Nanobody variants against a Kineococcus PKD domain-containing protein

The target is a PKD domain-containing protein from Kineococcus.

Target sequence: MLLPVVTASDLRRLPLSGGLPAVQPGSGRVGINVPVNVYARAEPLTVSATVLGFPVRIRATPVSYTWDFGDGASLGPTRDPGAPYPRMRTTHTYARPGTYAVSLSTTYAGEYSVAGGEWLDIQGTVAVESSPVDLTALAATNVLVAP

Starting nanobody, numbered sequentially along the chain: AVQLQASGGGFVQPGGSLRLSCAASGFTSDNDIDGWFRQAPGKEREFVSAILRSDGSTYYADSVKGRFTISRDNSKNTVYLQMNSLRAEDTATYYCARARVYGGLVVFHYLYFSVWGQGTQVTVSS

In silico complex, binder last:
């Protein structure tokens, strides 16, 4: 009896997240030329499963992130998930007013164990796209200061 | 379209037993897997047990292994969960669910299951 092999195709069929992207400010509204902080909240996923009737455990780990800022700019692939304010490690600045769709591609590497055996690497990786997060860049606001 | 109906919940003392039923109406395929999940307030829906329709293989979460038994009656298109030696931590809303097997892979996670019944409450209290 040959044991099953878990493949990247199997990994793709797990309920993997696109990384749960977060943007700050949380309002989704920012001035042009003001940095927007972005970070990922993807976590490892371990599931019990069966492959061809064999009991398996599969774990998927986020290993890289690529941001699409919706204005033609991108960031990554990077291993850094970023961080919430005040440790803004991954930021982007919009030069023009508009509404932009920010999306995240999270790449997962996988391992599996058949019937409680040793953990084996899954060959290849899987990239999962997030739903976009809308962000509105606003023209600079003149503030009239009364004397 | 497949519809699932869970029943058999109730109040029971610790150490007691209950049998849940999941009646299915509509089309059923040998490529289907039937499962039971449960959800306590404030918690994520968790896997309890499953049975493959193709060969009758059964699967259990570690927390229920040895106490719960899943079974199927094809003549009634019904899946059962016999719950013995019930404990307070078994208190939850129980749901039956169905997934299609693709390429031999079935994941015991609620997001993998696409057809759901209404829940039935199980309360274990002294």
């Amino acid at each position: 009896m040959l044991l099953p092999v878990v493949t990247a195709s199997d990994l793709r069929r797990l309920p993997l997240s696109g990384g749960l992207p977060a943007v700050q400010p949380g309002s989704g509204r920012v001035g042009i030329n003001v940095p927007v902080n972005v970070y990922a909240r993807a976590e490892p996923l371990t599931v019990s499963a069966t492959v061809l009737g064999f009991p398996v455990r599969i774990r998927a780990t986020p290993v890289s992130y690529t941001w699409d800022f919706g204005d033609g700019a991108s960031l990554g692939p990077t291993r850094d998930p970023g961080a919430p304010y005040p440790r803004m490690r991954t930021t982007h600045t919009y030069a023009r007013p508009g509404t932009y769709a920010v999306s995240l591609s999270t790449t997962y590497a996988g391992e599996y164990s058949v019937a409680g055996g040793e953990w084996l690497d899954i060959q290849g990786t899987v990239a999962v796209e997030s739903s976009p997060v809308d962000l509105t860049a606003l023209a600079a606001t003149n503030v009239l200061v009364a004397p | 379209a497949v519809q699932l109906q869970a029943s058999g919940g109730g109040f029971v003392q610790p150490g007691g037993s209950l049998r849940l039923s999941c009646a299915a109406s509509g089309f059923t395929s040998d490529n289907d897997i039937d499962g039971w999940f449960r959800q306590a307030p404030g918690k994520e829906r968790e896997f309890v047990s499953a049975i493959l329709r193709s060969d009758g293989s059964t699967y259990y979460a570690d927390s229920v292994k040895g106490r719960f038994t899943i079974s199927r009656d094809n003549s009634k298109n019904t899946v059962y969960l016999q719950m013995n030696s019930l404990r307070a931590e078994d208190t939850a809303t129980y749901y039956c669910a169905r997934a299609r097997v693709y390429g031999g892979l079935v994941v015991f996670h609620y997001l993998y299951f696409s057809v759901w019944g209404q829940g039935t409450q199980v309360t274990v209290s002294s």

All structures and binding outcomes here are computed predictions, and none has been checked by experiment.

1. With the starting nanobody as the baseline, what does Tyr59→Phe + Leu105→Val do? Result: The modelled interface deteriorates. In the baseline, Tyr59 in CDR2 rests against target Thr50, and Leu105 in CDR3 lies against the target's helical residues Asp10 and Arg13. The variant has no reliable bound pose, so its contacts are unknown. Valine may be too short to reach the helix, but the loss of the tyrosine hydroxyl could also matter.

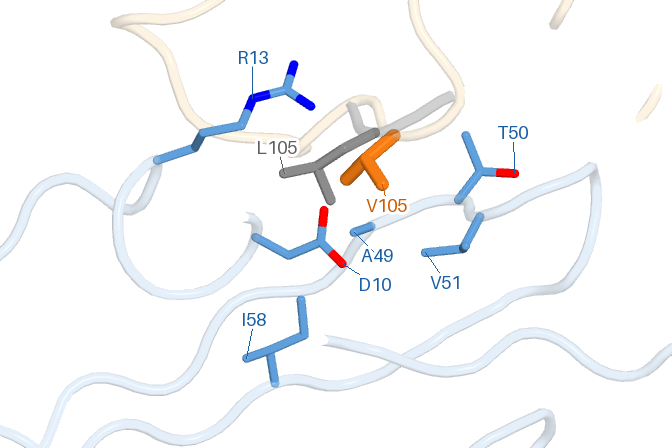
Leu105→Val near target Asp10, Arg13 and Thr50, with the old side chain in gray, the new one in orange and target residues in blue. Here and below, any dashes link polar atoms that lie close in one sampled model; the discussion ignores those that don't recur across predictions.

2. How does Gly103→Leu + Leu105→Lys, both in CDR3, affect the design? Result: The pair is predicted to weaken binding. Gly103 only grazes target Arg13 in the baseline, and the variant cannot be placed with confidence. Lysine would bring a positive charge near Arg13 as well as Asp10, while leucine at 103 may restrict a loop that needs glycine's flexibility.

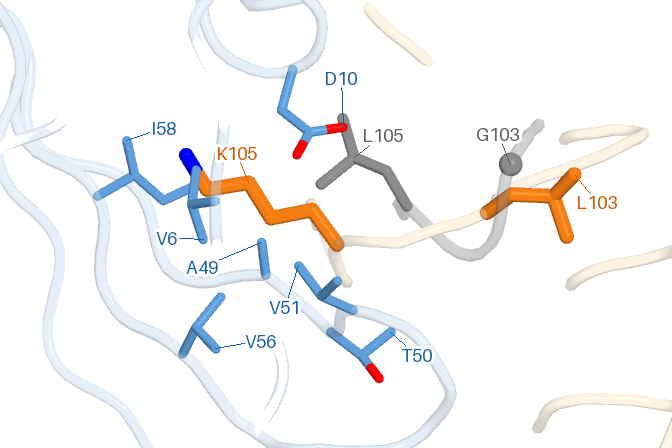
Gly103→Leu + Leu105→Lys laid onto the baseline pose, with target residues including Val6, Asp10, Val51 and Ile58.

3. What follows from Leu105→Ile + Phe108→Tyr? Result: The predicted effect is negative. Baseline Phe108, in CDR3, forms a main-chain hydrogen bond with target Ser48 and covers the strand from Ser48 to Thr50. No dependable pose emerges for the variant. Isoleucine branches closer to the backbone than leucine and may fit the target helix less well, though this pair does not separate the two mutations.

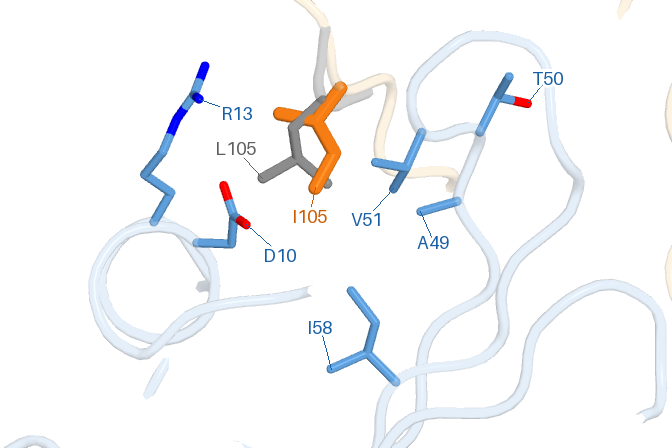
Leu105→Ile among target Asp10, Arg13, Ala49, Thr50, Val51 and Ile58.

4. Does Leu111→Phe change the prediction? Result: The modelled interaction gets weaker. Leu111 in CDR3 makes a nonpolar contact with Pro15 in a target loop. Aromatic rings often sit well against proline, but here the bound arrangement becomes uncertain, suggesting that the larger, flatter side chain is hard to accommodate.

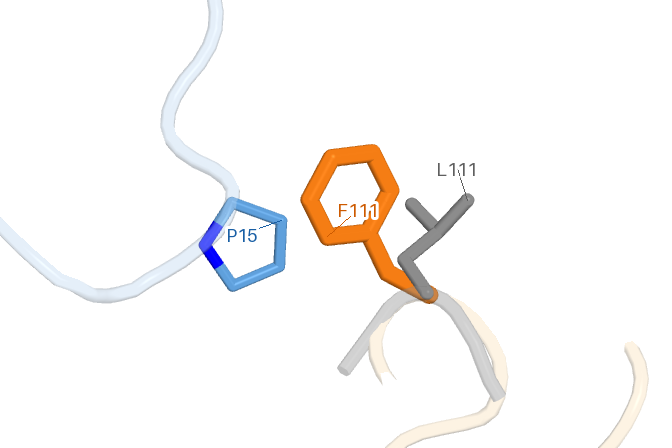
Leu111→Phe beside target Pro15.

5. What is the effect of Phe108→Leu? Result: It is predicted to impair binding. The baseline ring spreads over target Ser48, Ala49 and Thr50, whereas the variant yields no trustworthy pose. Leucine is also hydrophobic, so the breadth and flatness of the ring probably matter on this strand.

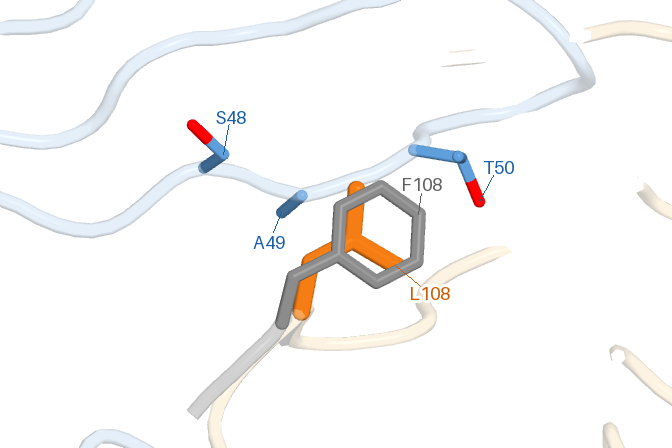
Phe108→Leu next to target Ser48, Ala49 and Thr50.

6. How does Gly104→Ser + Val106→Ile compare with the baseline? Result: The modelled interface is about as good as before. Both CDR3 positions keep their main-chain hydrogen bonds, 104 with target Leu52 and 106 with target Thr50. Serine adds packing against Leu52, while isoleucine loses valine's packing against Thr50. These changes may offset each other, or both may matter little. The starting design remains the baseline.

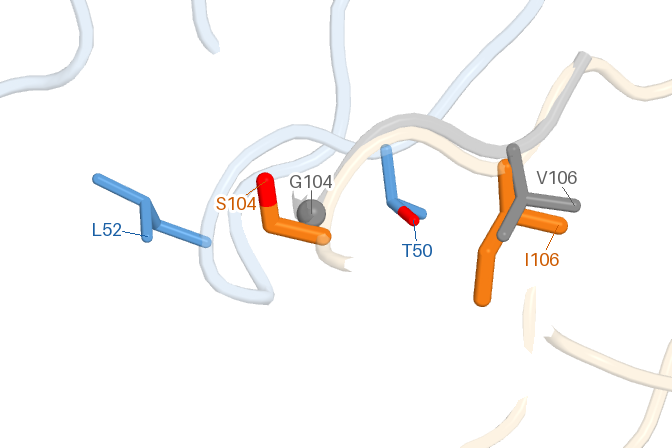
Gly104→Ser + Val106→Ile with target Thr50 and Leu52.

7. What happens with Tyr112→Trp in CDR3? Result: The modelled interface improves. Tyrosine only brushes target Arg13, but tryptophan lies against Arg13, Leu14 and Pro15, where the helix gives way to a loop. The larger ring's coverage seems to outweigh the loss of binder Tyr102's backbone hydrogen bond to Arg13 and of Val106's packing against target Thr50. This variant becomes the baseline.

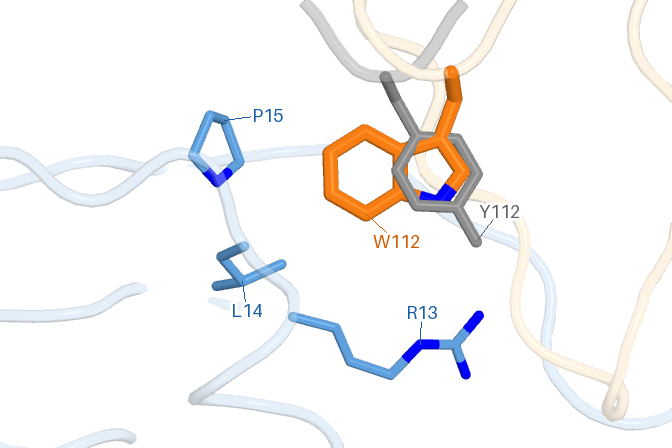
Tyr112→Trp alongside target Arg13, Leu14 and Pro15.

8. What does Gly104→Ser + Phe108→Tyr do to this baseline? Result: The pair is predicted to strengthen binding. Both positions keep their contacts, while Ser104 adds packing against target Leu52 and Tyr108 adds a hydrogen bond to target Thr50, a natural partner for a hydroxyl. Elsewhere, binder Tyr102 regains its backbone bond to target Arg13, His109 shifts from target Pro15 to Val47, and Tyr59 loses a contact with target Pro55. Each mutation appears earlier in a pair that brings no gain, so context seems important, and neither can be credited alone. Both are carried forward with Trp112.

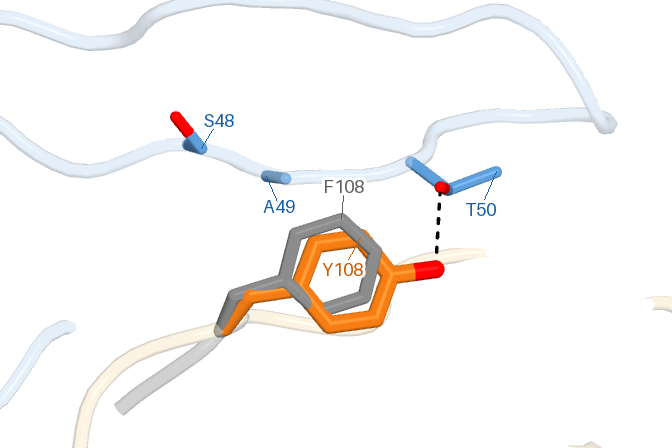
Phe108→Tyr beside target Ser48, Ala49 and Thr50.

9. How does the design respond to Tyr108→Trp? Result: The modelled interaction gets much weaker. Tryptophan retains the main-chain bond to target Ser48 and still covers Ser48 to Thr50, but the hydrogen bond to Thr50 disappears. That loss, perhaps with an awkward fit for the bulkier ring, is a plausible cause.

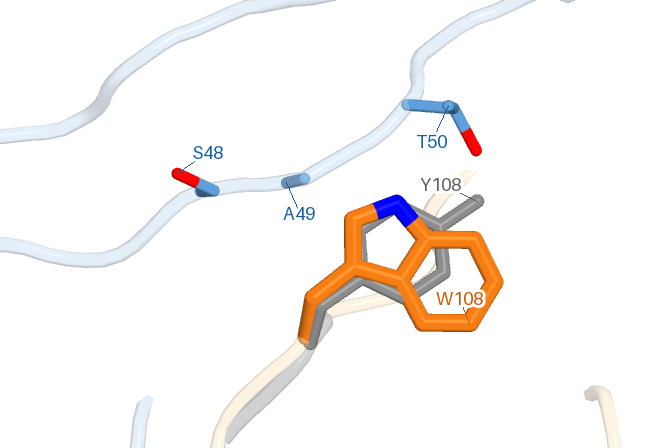
Tyr108→Trp with target Ser48, Ala49 and Thr50.

10. What comes of Val107→Leu in CDR3? Result: The predicted effect is strongly negative. Valine touches both target Leu14 and Val47, bridging a loop and a strand, while leucine keeps only Leu14. Valine's compact, branched shape probably fits this hydrophobic spot better, and it may also favor the extended backbone that its neighbors use to pair with the target.

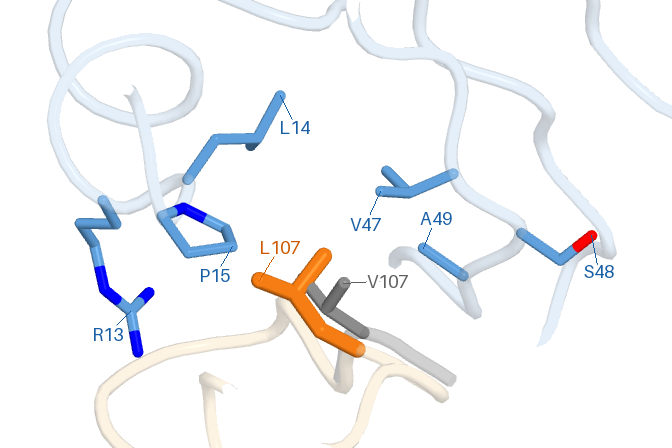
Val107→Leu near target Arg13 to Pro15 and Val47 to Ala49.

11. What does Val106→Tyr do? Result: The modelled interface deteriorates sharply. The main-chain bond to target Thr50 persists, and the ring adds packing against that residue, so the contacts do not explain the decline.

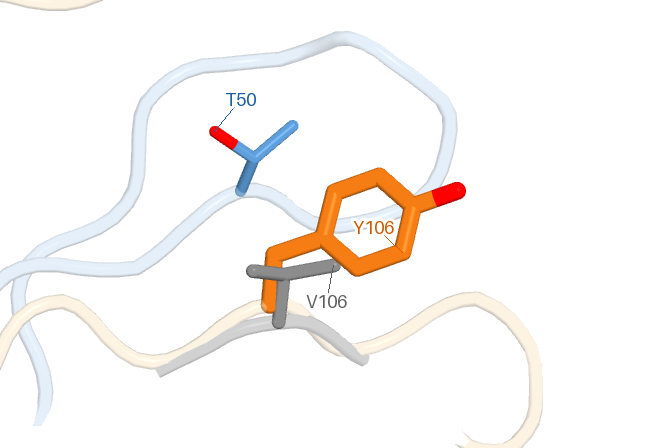
Val106→Tyr beside target Thr50.

12. How does Ser104→Phe + Val106→Gln fare? Result: It is predicted to impair binding severely. In the baseline, these positions pair with the backbone of target Leu52 and Thr50, but the variant's placement is unreliable. A bulky ring at 104 or the loss of strand-favoring valine at 106 could disturb that pairing.

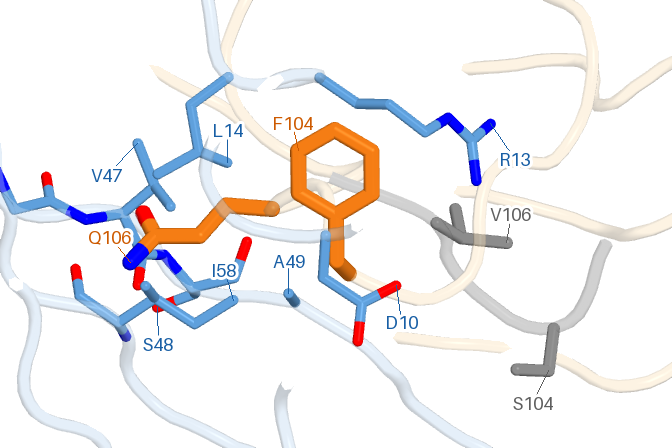
Ser104→Phe + Val106→Gln overlaid on the baseline pose, with target residues including Asp10, Arg13, Val47 and Ser48.

13. What is the outcome of Val106→Trp? Result: The modelled interaction gets weaker. Tryptophan keeps the main-chain bond and adds packing at target Thr50, while binder Tyr108 loses its packing there and Val107 loses target Leu14. Binder Tyr102 trades its backbone bond to target Arg13 for packing, and Ser104 gains a hydrogen bond to the backbone of target Leu52. The large ring may make its contact at its neighbors' expense.

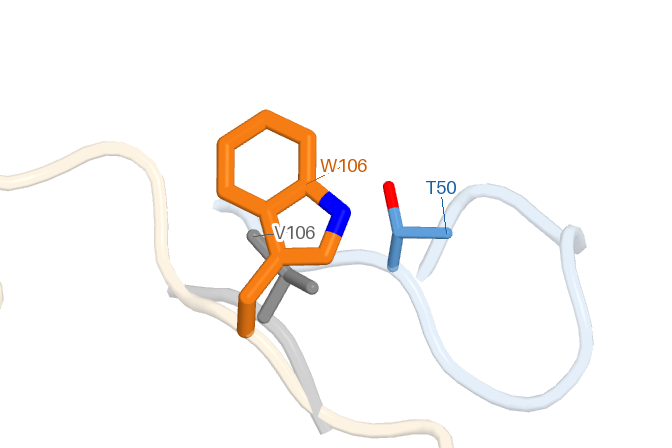
Val106→Trp next to target Thr50.

14. What follows from Tyr108→Ser? Result: It is predicted to weaken binding greatly. Tyrosine both covers the target strand and hydrogen-bonds to Thr50, whereas the serine variant has no well-defined pose. A hydroxyl alone appears insufficient without the ring's reach and surface.

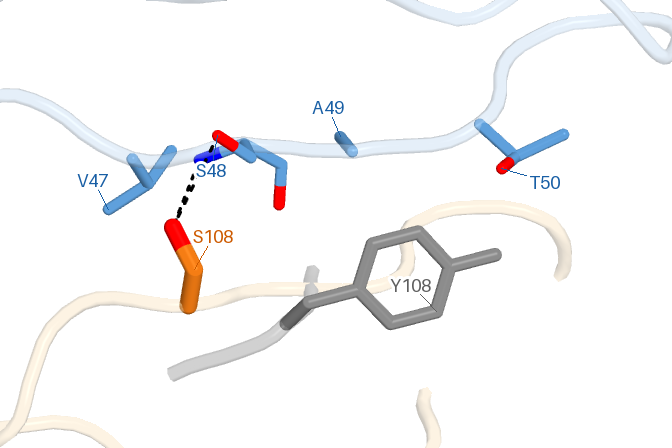
Tyr108→Ser along target Val47 to Thr50.

15. How does Tyr108→Asn + Trp112→Glu affect the prediction? Result: The modelled interface deteriorates badly. The baseline rings lie against the target strand and Arg13, respectively. Glutamate could in principle pair with arginine, but no reliable pose supports this. Losing aromatic surface is a likely cause, although each mutation's share is unknown.

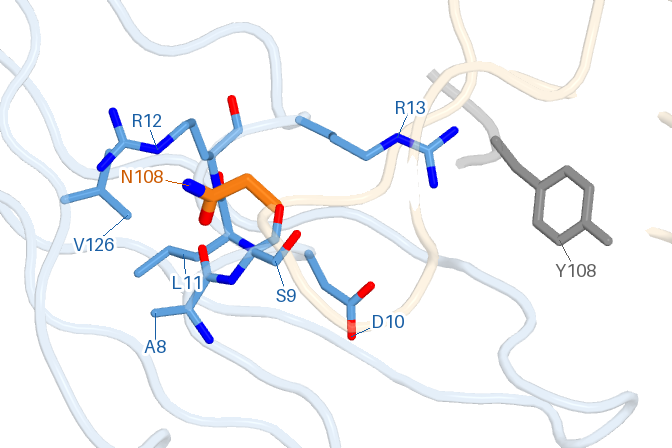
Tyr108→Asn, with the variant superposed on the baseline pose, and target Ala8 to Arg13 and Val126.

16. What happens with Tyr59→Leu + Leu105→Asp? Result: The predicted effect is markedly negative. The baseline contacts, Tyr59 with target Thr50 and Leu105 with target Asp10 and Arg13, cannot be traced in the variant because its pose is uncertain. Aspartate removes nonpolar surface and may repel Asp10, and leucine may be a poor substitute for the ring at 59.

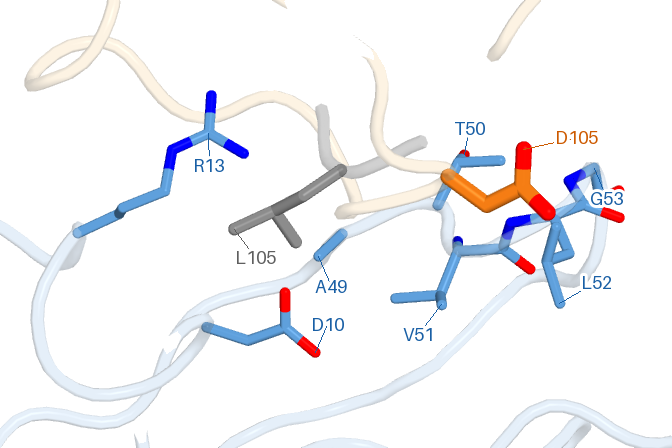
Leu105→Asp, with the variant laid onto the baseline pose, and target Asp10, Arg13 and Ala49 to Gly53.

17. What does Phe113→Tyr in CDR3 do? Result: The modelled interaction gets much stronger. Neither residue makes a lasting contact with the target, so the added hydroxyl may act indirectly by adjusting the loop. Binder Trp112 gains a hydrogen bond to the backbone of target Arg13, and Ser104 bonds to the backbone of target Leu52 through its side chain instead of its main chain. Binder Tyr102 exchanges its backbone bond to Arg13 for packing, and Tyr108 loses contact with target Ala49. The mutation is kept.

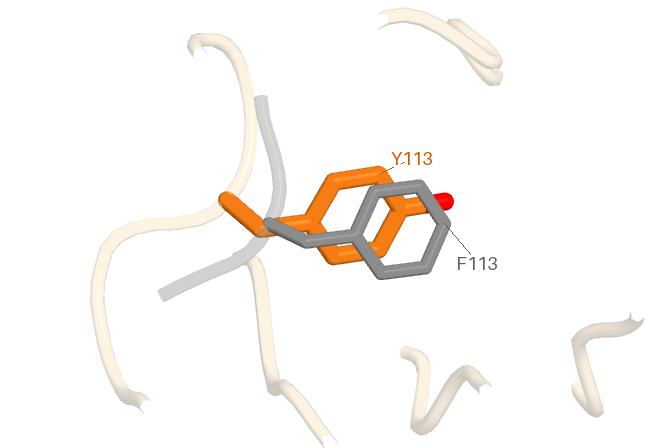
Phe113→Tyr, with no target residue close enough to be drawn.

The best design overall is variant 17, which carries Gly104→Ser + Phe108→Tyr + Tyr112→Trp + Phe113→Tyr. Its interface is modelled with confidence, and it is predicted to bind far better than the starting nanobody.

Final sequence: AVQLQASGGGFVQPGGSLRLSCAASGFTSDNDIDGWFRQAPGKEREFVSAILRSDGSTYYADSVKGRFTISRDNSKNTVYLQMNSLRAEDTATYYCARARVYGSLVVYHYLWYSVWGQGTQVTVSS

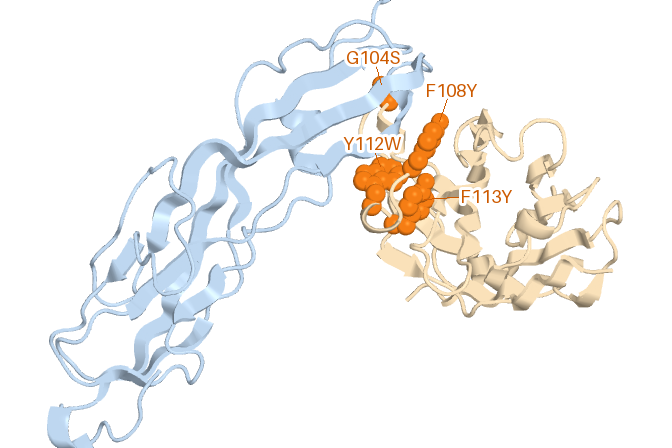
The whole final complex, with the target in pale blue, the binder in pale orange and the side chains that differ from the start as orange spheres.

The predictions favor a CDR3 that runs along the target's Val47 to Leu52 stretch while also reaching Asp10, Arg13 and Pro15. Binder positions 106 and 108 supply the main-chain pairing. Position 108 does best with tyrosine, whose ring covers the strand. Valine is favored at 106 and 107, and a small residue, serine in the best design, suits 104. Binder His109 and Tyr59 add contacts with target Val47 and Thr50, respectively.

Toward the target's helix and adjoining loop, the predictions favor leucine at binder positions 105 and 111 and tryptophan at 112, supported by tyrosine at 113 just outside the contact surface. The preferences at 59, 104 and 105 are less certain because these positions change only in paired mutations.

The models argue against large aromatics at 106, leucine at 107, phenylalanine at 111, and either tryptophan or a nonaromatic residue at 108. More tentatively, they also disfavor a charge at 105 or 112.